Researcher: The target is the ribonuclease P protein component from the Parcubacteria group.

Target sequence: MLAKKYRLPVHKIFKIRGRTSGNNYFSVKITGNTLGFNRFGAVIGAKVSKKAVVRNKLRRLIFNTVRQNYKNMESPSGLDVLIIMKPAAVNLSEQEIKNLIIGALQRYVQ

Starting minibinder: HLLSISEIAAIIESMYAKARAELRSIVKSGKIGEIDAAIDSADKELDELAKRTSDKEEFDDLADDFESGPEQAAVDFMLEAQ

Folding the sequences together gives this model.
Amino acid sequence: MLAKKYRLPVHKIFKIRGRTSGNNYFSVKITGNTLGFNRFGAVIGAKVSKKAVVRNKLRRLIFNTVRQNYKNMESPSGLDVLIIMKPAAVNLSEQEIKNLIIGALQRYVQ
Amino acid sequence: HLLSISEIAAIIESMYAKARAELRSIVKSGKIGEIDAAIDSADKELDELAKRTSDKEEFDDLADDFESGPEQAAVDFMLEAQ
């Protein structure tokens, strides 16, 4: 699981404003911070799944993917990164979701 | 003293129900600045409980199996309020 230091506080998730990118399966919001390290948030709404246990598993999958595939969380210019899952993602396998998150990290978190 | 897995599961369930009720009240009252402190308090209680088990992996599996931990519950309540 991604360490709490690198997860966005929940109160920040709903205040984040910044560049929005993404695909049919999720949106990525990115804004700068002054912390010297990157932070990640994940939002999975009820439209993706009505089952809270499923939403929690998807959130953990996103954070574990970040932890496993991001070598350097420390950066002089830290980023706050919010991943918002879209309903279409419900039909993806775990590996497909993981690959899409890896691509987003490579594209947007540098 | 170490606790059995069934005792740990019962305590986690009670802790999550309490945390979920507190978070719902915080969001309903608009006290958004209190959300992360409430999550931190629940996480700290869980960390203390983890010291009472001999099988850390089984503890983590139990904690993950509950319907909603404090972080996900807070996100859900915030989305409902929008």

Modeller: All structures and binding outcomes here are computed predictions, not experimental measurements.

Researcher: What happens with alanine 74 to lysine, in the binder's third helix?

Modeller: It scores below the starting design, which remains the parent. Ala74 rests against the target's Val10, and the mutant cannot be placed reliably. A long, charged side chain probably fits poorly beside that nonpolar residue.

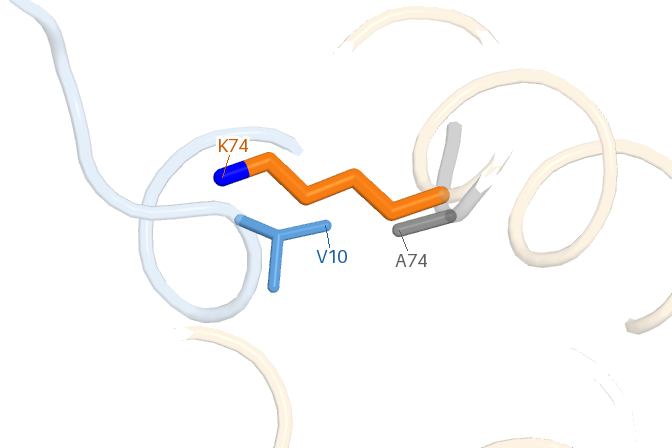
Alanine 74 to lysine beside target Val10, with the old side chain gray, the new one orange and target residues blue. Only one of the repeated predictions is pictured each time, with dashes for its possible hydrogen bonds; some don't hold up in repeat predictions, and the text doesn't count them.

Researcher: And aspartate 40 to glutamate, in helix 2?

Modeller: The design scores about level with the parent and is not kept. The salt bridge to target Lys4 disappears, while binder Asp65 gains one to target Arg60. Such shifts may offset each other.

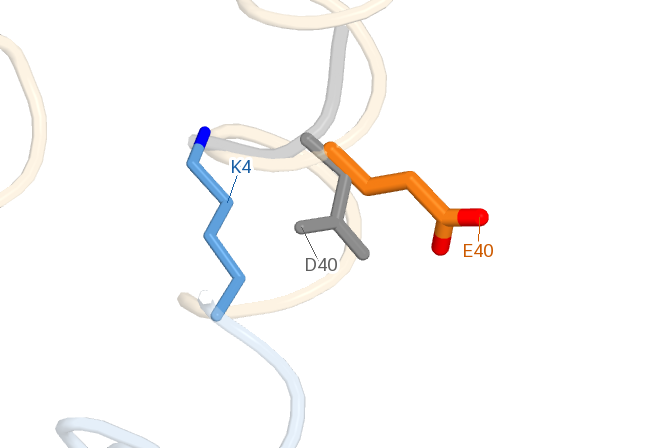
Aspartate 40 to glutamate, with target Lys4.

Researcher: Take isoleucine 32 to glutamate, aspartate 43 to proline, aspartate 64 to leucine and alanine 74 to aspartate.

Modeller: Together they are computed to be unfavorable, leaving the binding mode uncertain. Ile32 and Ala74 touch the target's His11 and Val10, and the two aspartates pair with its Lys4 and Arg60. Proline could also disrupt helix 2, so no single cause stands out.

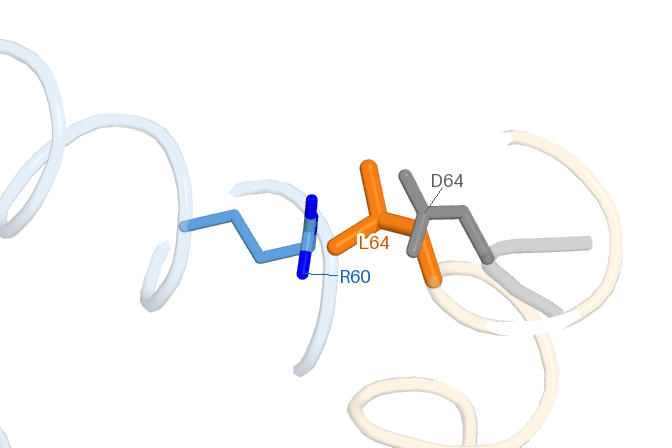
Aspartate 64 to leucine, overlaid on the parent's pose, with target Arg60.

Researcher: How about aspartate 36 to glutamate, isoleucine 39 to leucine, aspartate 76 to glycine and glutamine 82 to tyrosine?

Modeller: The set is computed to be roughly neutral, so the parent stays. Glu36 gives up hydrogen bonds to target His11 but reaches Lys4. Leu39 only grazes target Val10, Gly76 loses the salt bridge to Arg55, and Tyr82 makes no lasting contact. New contacts from helix 3 may compensate.

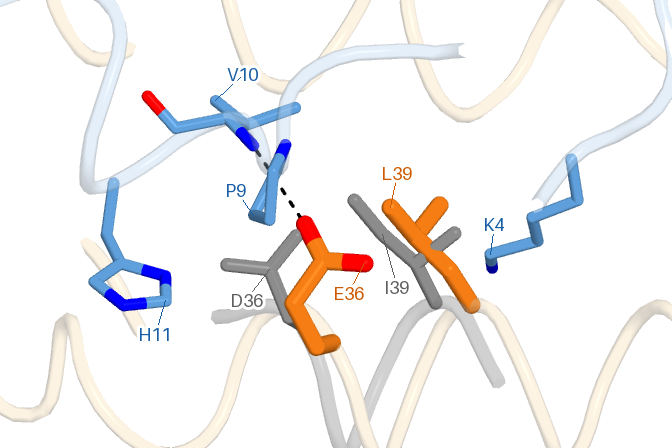
Aspartate 36 to glutamate and isoleucine 39 to leucine, with target Lys4, Pro9, Val10 and His11.

Researcher: What about leucine 2 to asparagine, isoleucine 12 to methionine and valine 75 to alanine?

Modeller: This design scores below the parent, with no dependable placement. Only Val75 contacts the target, at Val10 and Val43. Alanine may leave a gap there, though the other mutations could matter too.

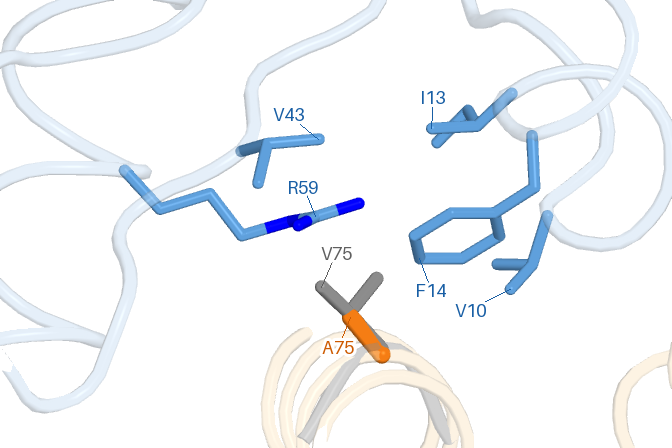
Valine 75 to alanine, with target Val10, Ile13, Phe14 and Val43.

Researcher: And glutamate 71 to lysine, in helix 3?

Modeller: That is predicted to destabilize the complex, and no clear pose emerges. Glu71 bridges the target's Arg7 and Arg59, so lysine presumably turns attraction into repulsion.

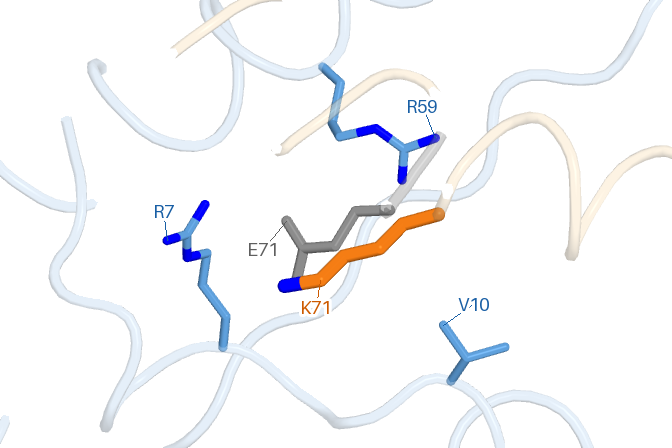
Glutamate 71 to lysine, with target Arg7, Val10 and Arg59.

Researcher: What does arginine 20 to glutamate do, in helix 1?

Modeller: It scores far above the parent and replaces it. Neither side chain engages the target, so direct contacts don't explain this. Elsewhere, binder Ser68 and Gly69 gain hydrogen bonds to target Asn56, while Glu67 leaves Ala52 and Val53. The charge reversal might suit this basic target or steady the binder's fold.

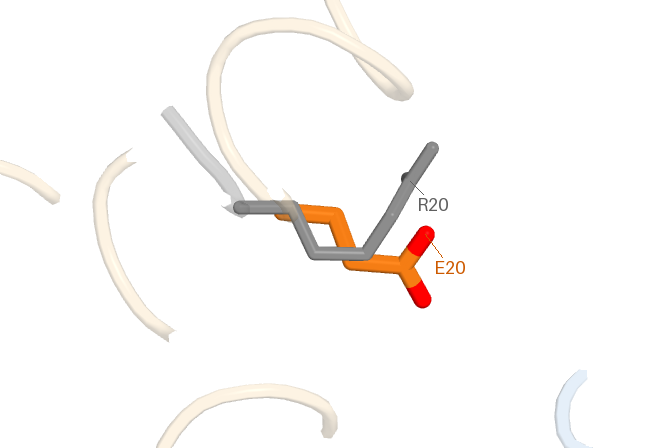
Arginine 20 to glutamate, with no target residue close enough to draw.

Researcher: Consider alanine 10 to serine, aspartate 43 to asparagine and leucine 79 to lysine.

Modeller: The combination is computed to be strongly unfavorable, with no trustworthy pose. Ala10 is outside the interface, Asp43 pairs with target Lys4, and Leu79 covers target Phe14 and Val43. Putting a charge on that hydrophobic patch is one plausible cause.

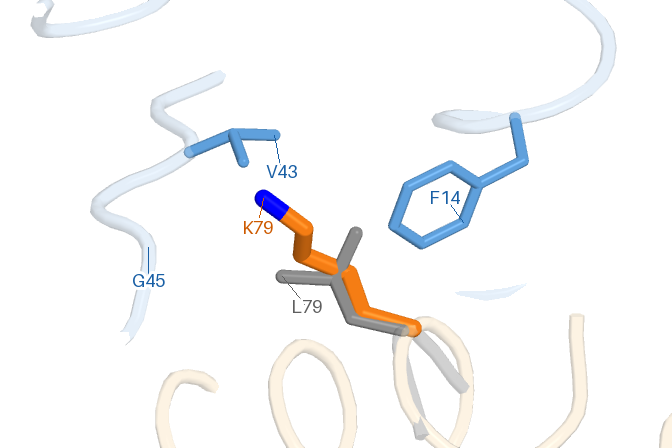
Leucine 79 to lysine, with target Phe14, Val43 and Gly45.

Researcher: And alanine 17 to asparagine, isoleucine 32 to tyrosine, serine 54 to lysine and glutamate 71 to histidine?

Modeller: They score far below the parent, and the binder's position is unresolved. Positions 17 and 54 have no target partners, but Ile32 meets target His11. Histidine also lacks Glu71's negative charge for the two arginines, which may contribute.

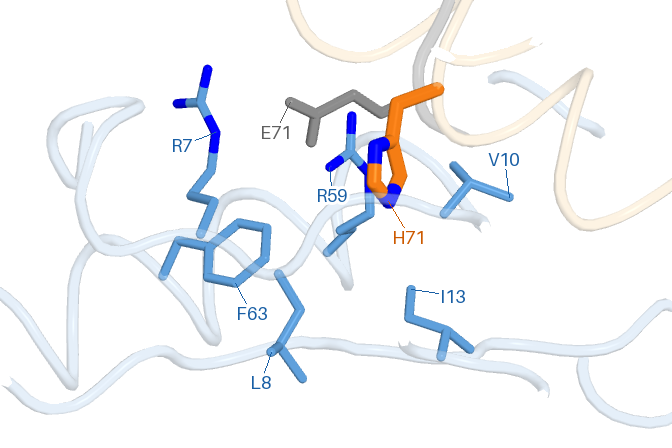
Glutamate 71 to histidine, with target Arg7, Val10, Ile13 and Arg59.

Researcher: How does glutamine 72 to alanine fare, in helix 3?

Modeller: It is predicted to destabilize the complex. Gln72 hydrogen-bonds to the backbone of target Ile44 and lies along Arg55, Asn56 and Arg59. Alanine touches only Asn56, suggesting that this site needs reach and a polar tip.

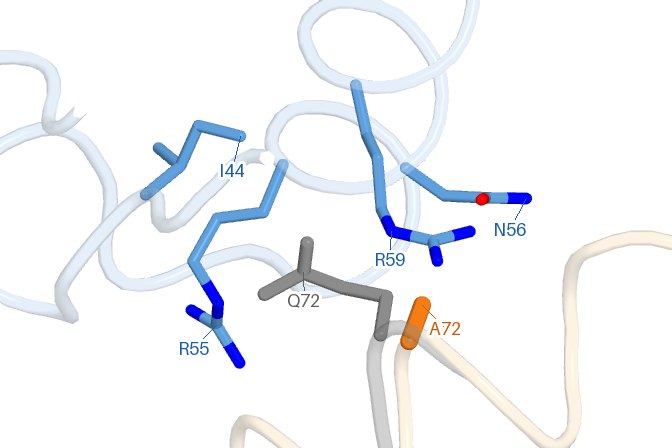
Glutamine 72 to alanine, with target Ile44, Arg55, Asn56 and Arg59.

Researcher: What of leucine 2 to asparagine, glutamate 20 to arginine, aspartate 43 to lysine and proline 70 to valine?

Modeller: The design scores below the parent and docks differently. Lys43 cannot keep the salt bridge to target Lys4, and the other three positions make no contact before or after. Undoing the favorable mutation at 20 may be part of the cost.

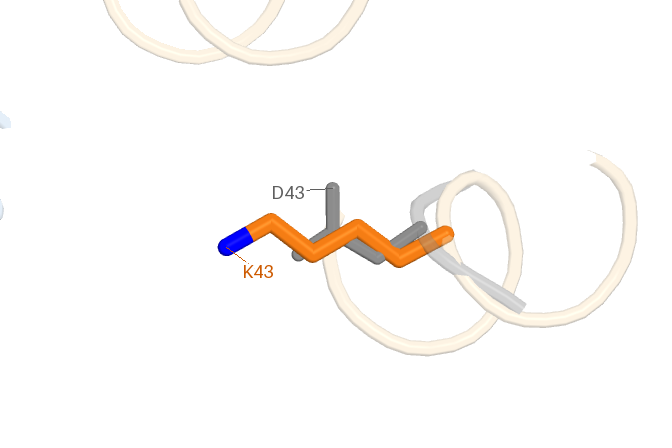
Aspartate 43 to lysine, with the parent overlaid on the new pose and no target residue close enough to draw.

Researcher: Take aspartate 43 to asparagine, aspartate 65 to asparagine, proline 70 to isoleucine and valine 75 to glutamine.

Modeller: These are predicted to stabilize the complex, and the design becomes the parent. Gln75 trades target Val10 and Val43 for Ile13, Phe14 and a hydrogen bond to Ala42's backbone. Asn65 adds a hydrogen bond to target Asn56, and binder Asp61 takes over its salt bridge to Arg60. Asn43 lets go of target Lys4. Ile70 makes no contact, but removing proline may regularize helix 3. The credit cannot be divided.

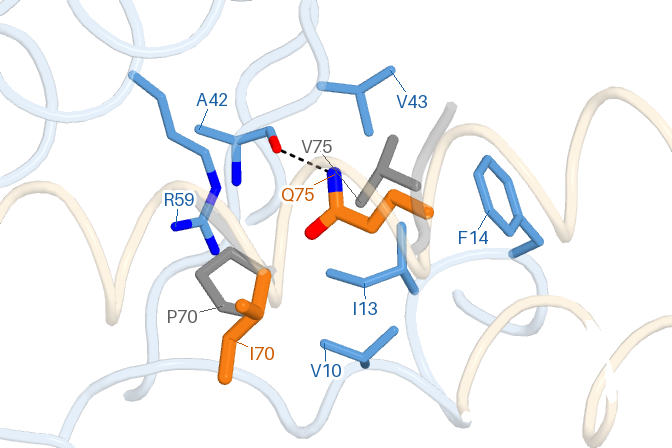
Valine 75 to glutamine and proline 70 to isoleucine, with target Val10, Ile13, Phe14, Ala42 and Val43.

Researcher: And glutamate 22 to glutamine, isoleucine 26 to leucine and arginine 52 to lysine?

Modeller: This design scores above the parent and succeeds it. These positions in helices 1 and 2 don't engage the target, and the contacts offer no explanation.

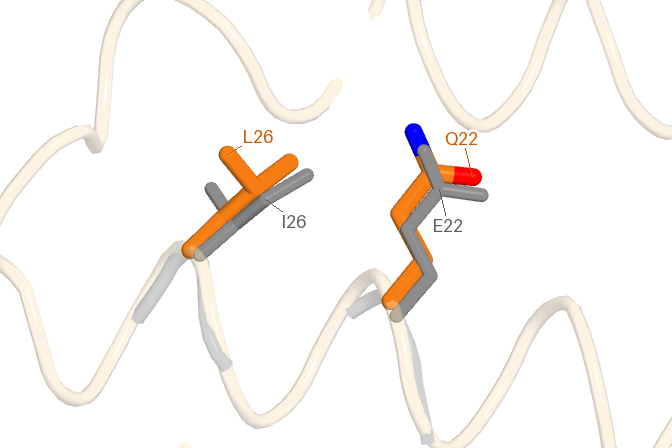
Glutamate 22 to glutamine and isoleucine 26 to leucine, with no target residue close enough to draw.

Researcher: What about lysine 28 to glutamate, aspartate 55 to glutamate and leucine 79 to lysine?

Modeller: The set is predicted to destabilize the complex greatly. Positions 28 and 55 are outside the interface, but Lys79 loses leucine's contact with target Phe14. Binder Gln72 also loses its hydrogen bonds to the backbone of target Ala52 and Asn56. Either loss could matter.

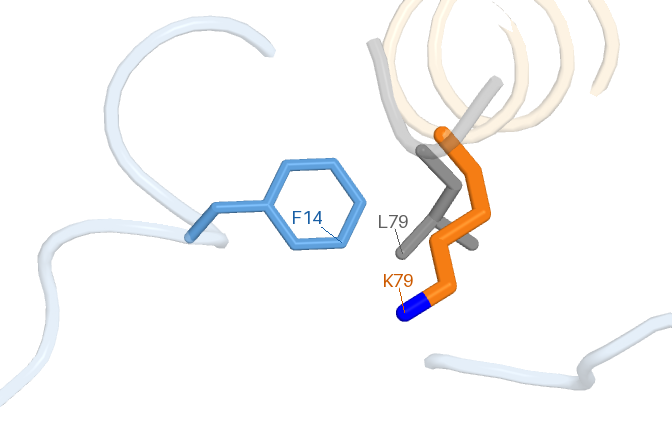
Leucine 79 to lysine, with target Phe14.

Researcher: And alanine 10 to serine, alanine 21 to glutamate and aspartate 55 to glutamate?

Modeller: They score far below the parent. None touches the target, yet Gln72 again loses those hydrogen bonds, shifting to target Ile44. The effect looks indirect, and since the previous design shares the loop mutation at 55, Lys79 cannot simply take the blame there.

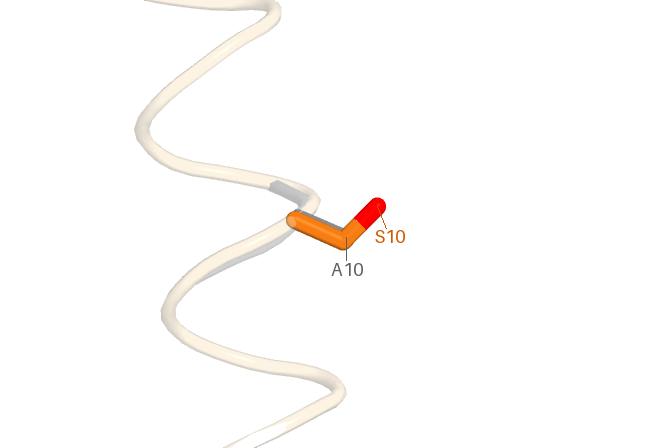
Alanine 10 to serine, with no target residue close enough to draw.

Researcher: Consider isoleucine 32 to glutamate, asparagine 65 to aspartate and glutamine 75 to valine.

Modeller: That is computed to be highly unfavorable, and the docking is unreliable. Two reversions remove the amides facing target Asn56 and Ala42, while Glu32 puts a charge where isoleucine meets His11. Their separate effects are unknown.

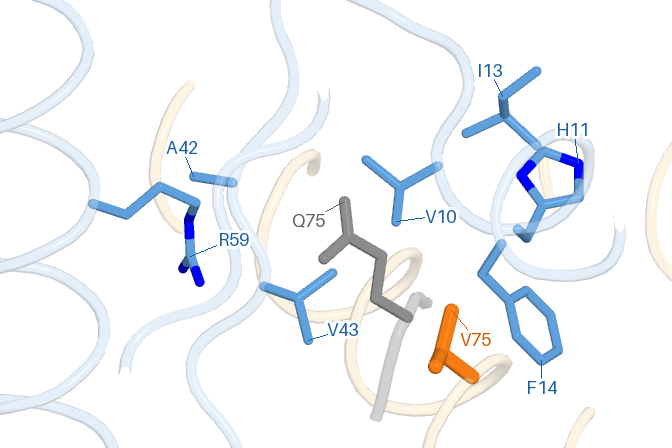
Glutamine 75 to valine, with target Ile13, Phe14, Ala42 and Val43.

Researcher: How about glutamate 13 to methionine, glutamate 71 to aspartate and leucine 79 to glutamate?

Modeller: The design falls far below the parent in score and adopts another pose. Asp71 pairs with target Arg55 instead of Arg7 and Arg59, Glu79 leaves Phe14 for Arg7, and the previously uninvolved position 13 meets Phe14. Aspartate may be too short for the original bridge, though it is not tested alone.

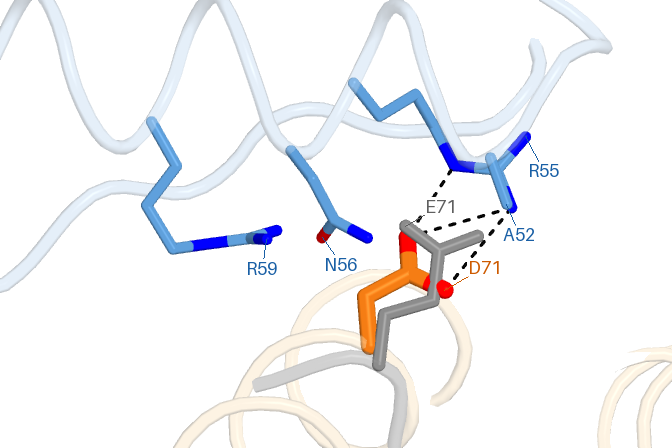
Glutamate 71 to aspartate, with the parent overlaid on the new pose, near target Ala52, Arg55, Asn56 and Arg59.

Researcher: And glutamine 75 to phenylalanine?

Modeller: It is predicted to destabilize the complex severely, with no credible pose. The ring cannot replace glutamine's hydrogen bond to target Ala42, and it may be too bulky beside Ile13 and Phe14.

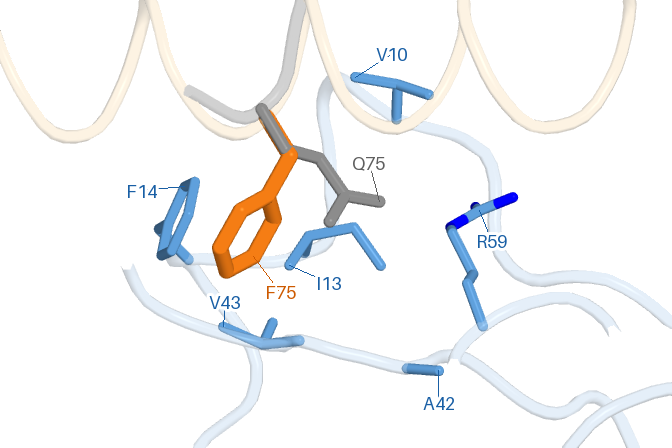
Glutamine 75 to phenylalanine, overlaid on the parent's pose, with target Ile13, Phe14, Ala42 and Val43.

Researcher: Which design is best overall?

Modeller: The current parent, which scores far above the start and has a confidently predicted interface. It carries Glu20, Gln22, Leu26, Asn43, Lys52, Asn65, Ile70 and Gln75.

Final sequence: HLLSISEIAAIIESMYAKAEAQLRSLVKSGKIGEIDAAIDSANKELDELAKKTSDKEEFDDLADNFESGIEQAAQDFMLEAQ

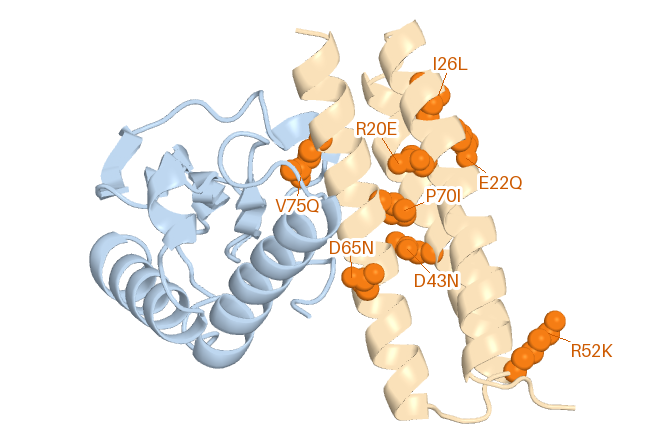
The final complex, with the target pale blue, the binder pale orange and side chains that differ from the start as orange spheres.

Researcher: What does this target want from a binder?

Modeller: The predictions favor nonpolar contacts flanked by acids and amides. Binder Ile32, Ile35, Ile39, Met78 and Leu79 cover the target's Val10, His11 and Phe14, with Asp36 hydrogen-bonding alongside. Glu71 bridges target Arg7 and Arg59, while Asp40, Asp61 and Asp76 meet Lys4, Arg60 and Arg55, although the bridges from 40 and 76 appear expendable. Gln72 and Gln75 reach the target's backbone, and Asn65 and Ser68 hold its Asn56.

Outside the interface, glutamate is favored over arginine at binder position 20. The predictions argue against lysine at 71 or 74, alanine at 72 and phenylalanine at 75. Charges at 32 or 79 also look risky, but that evidence comes only from combined mutations.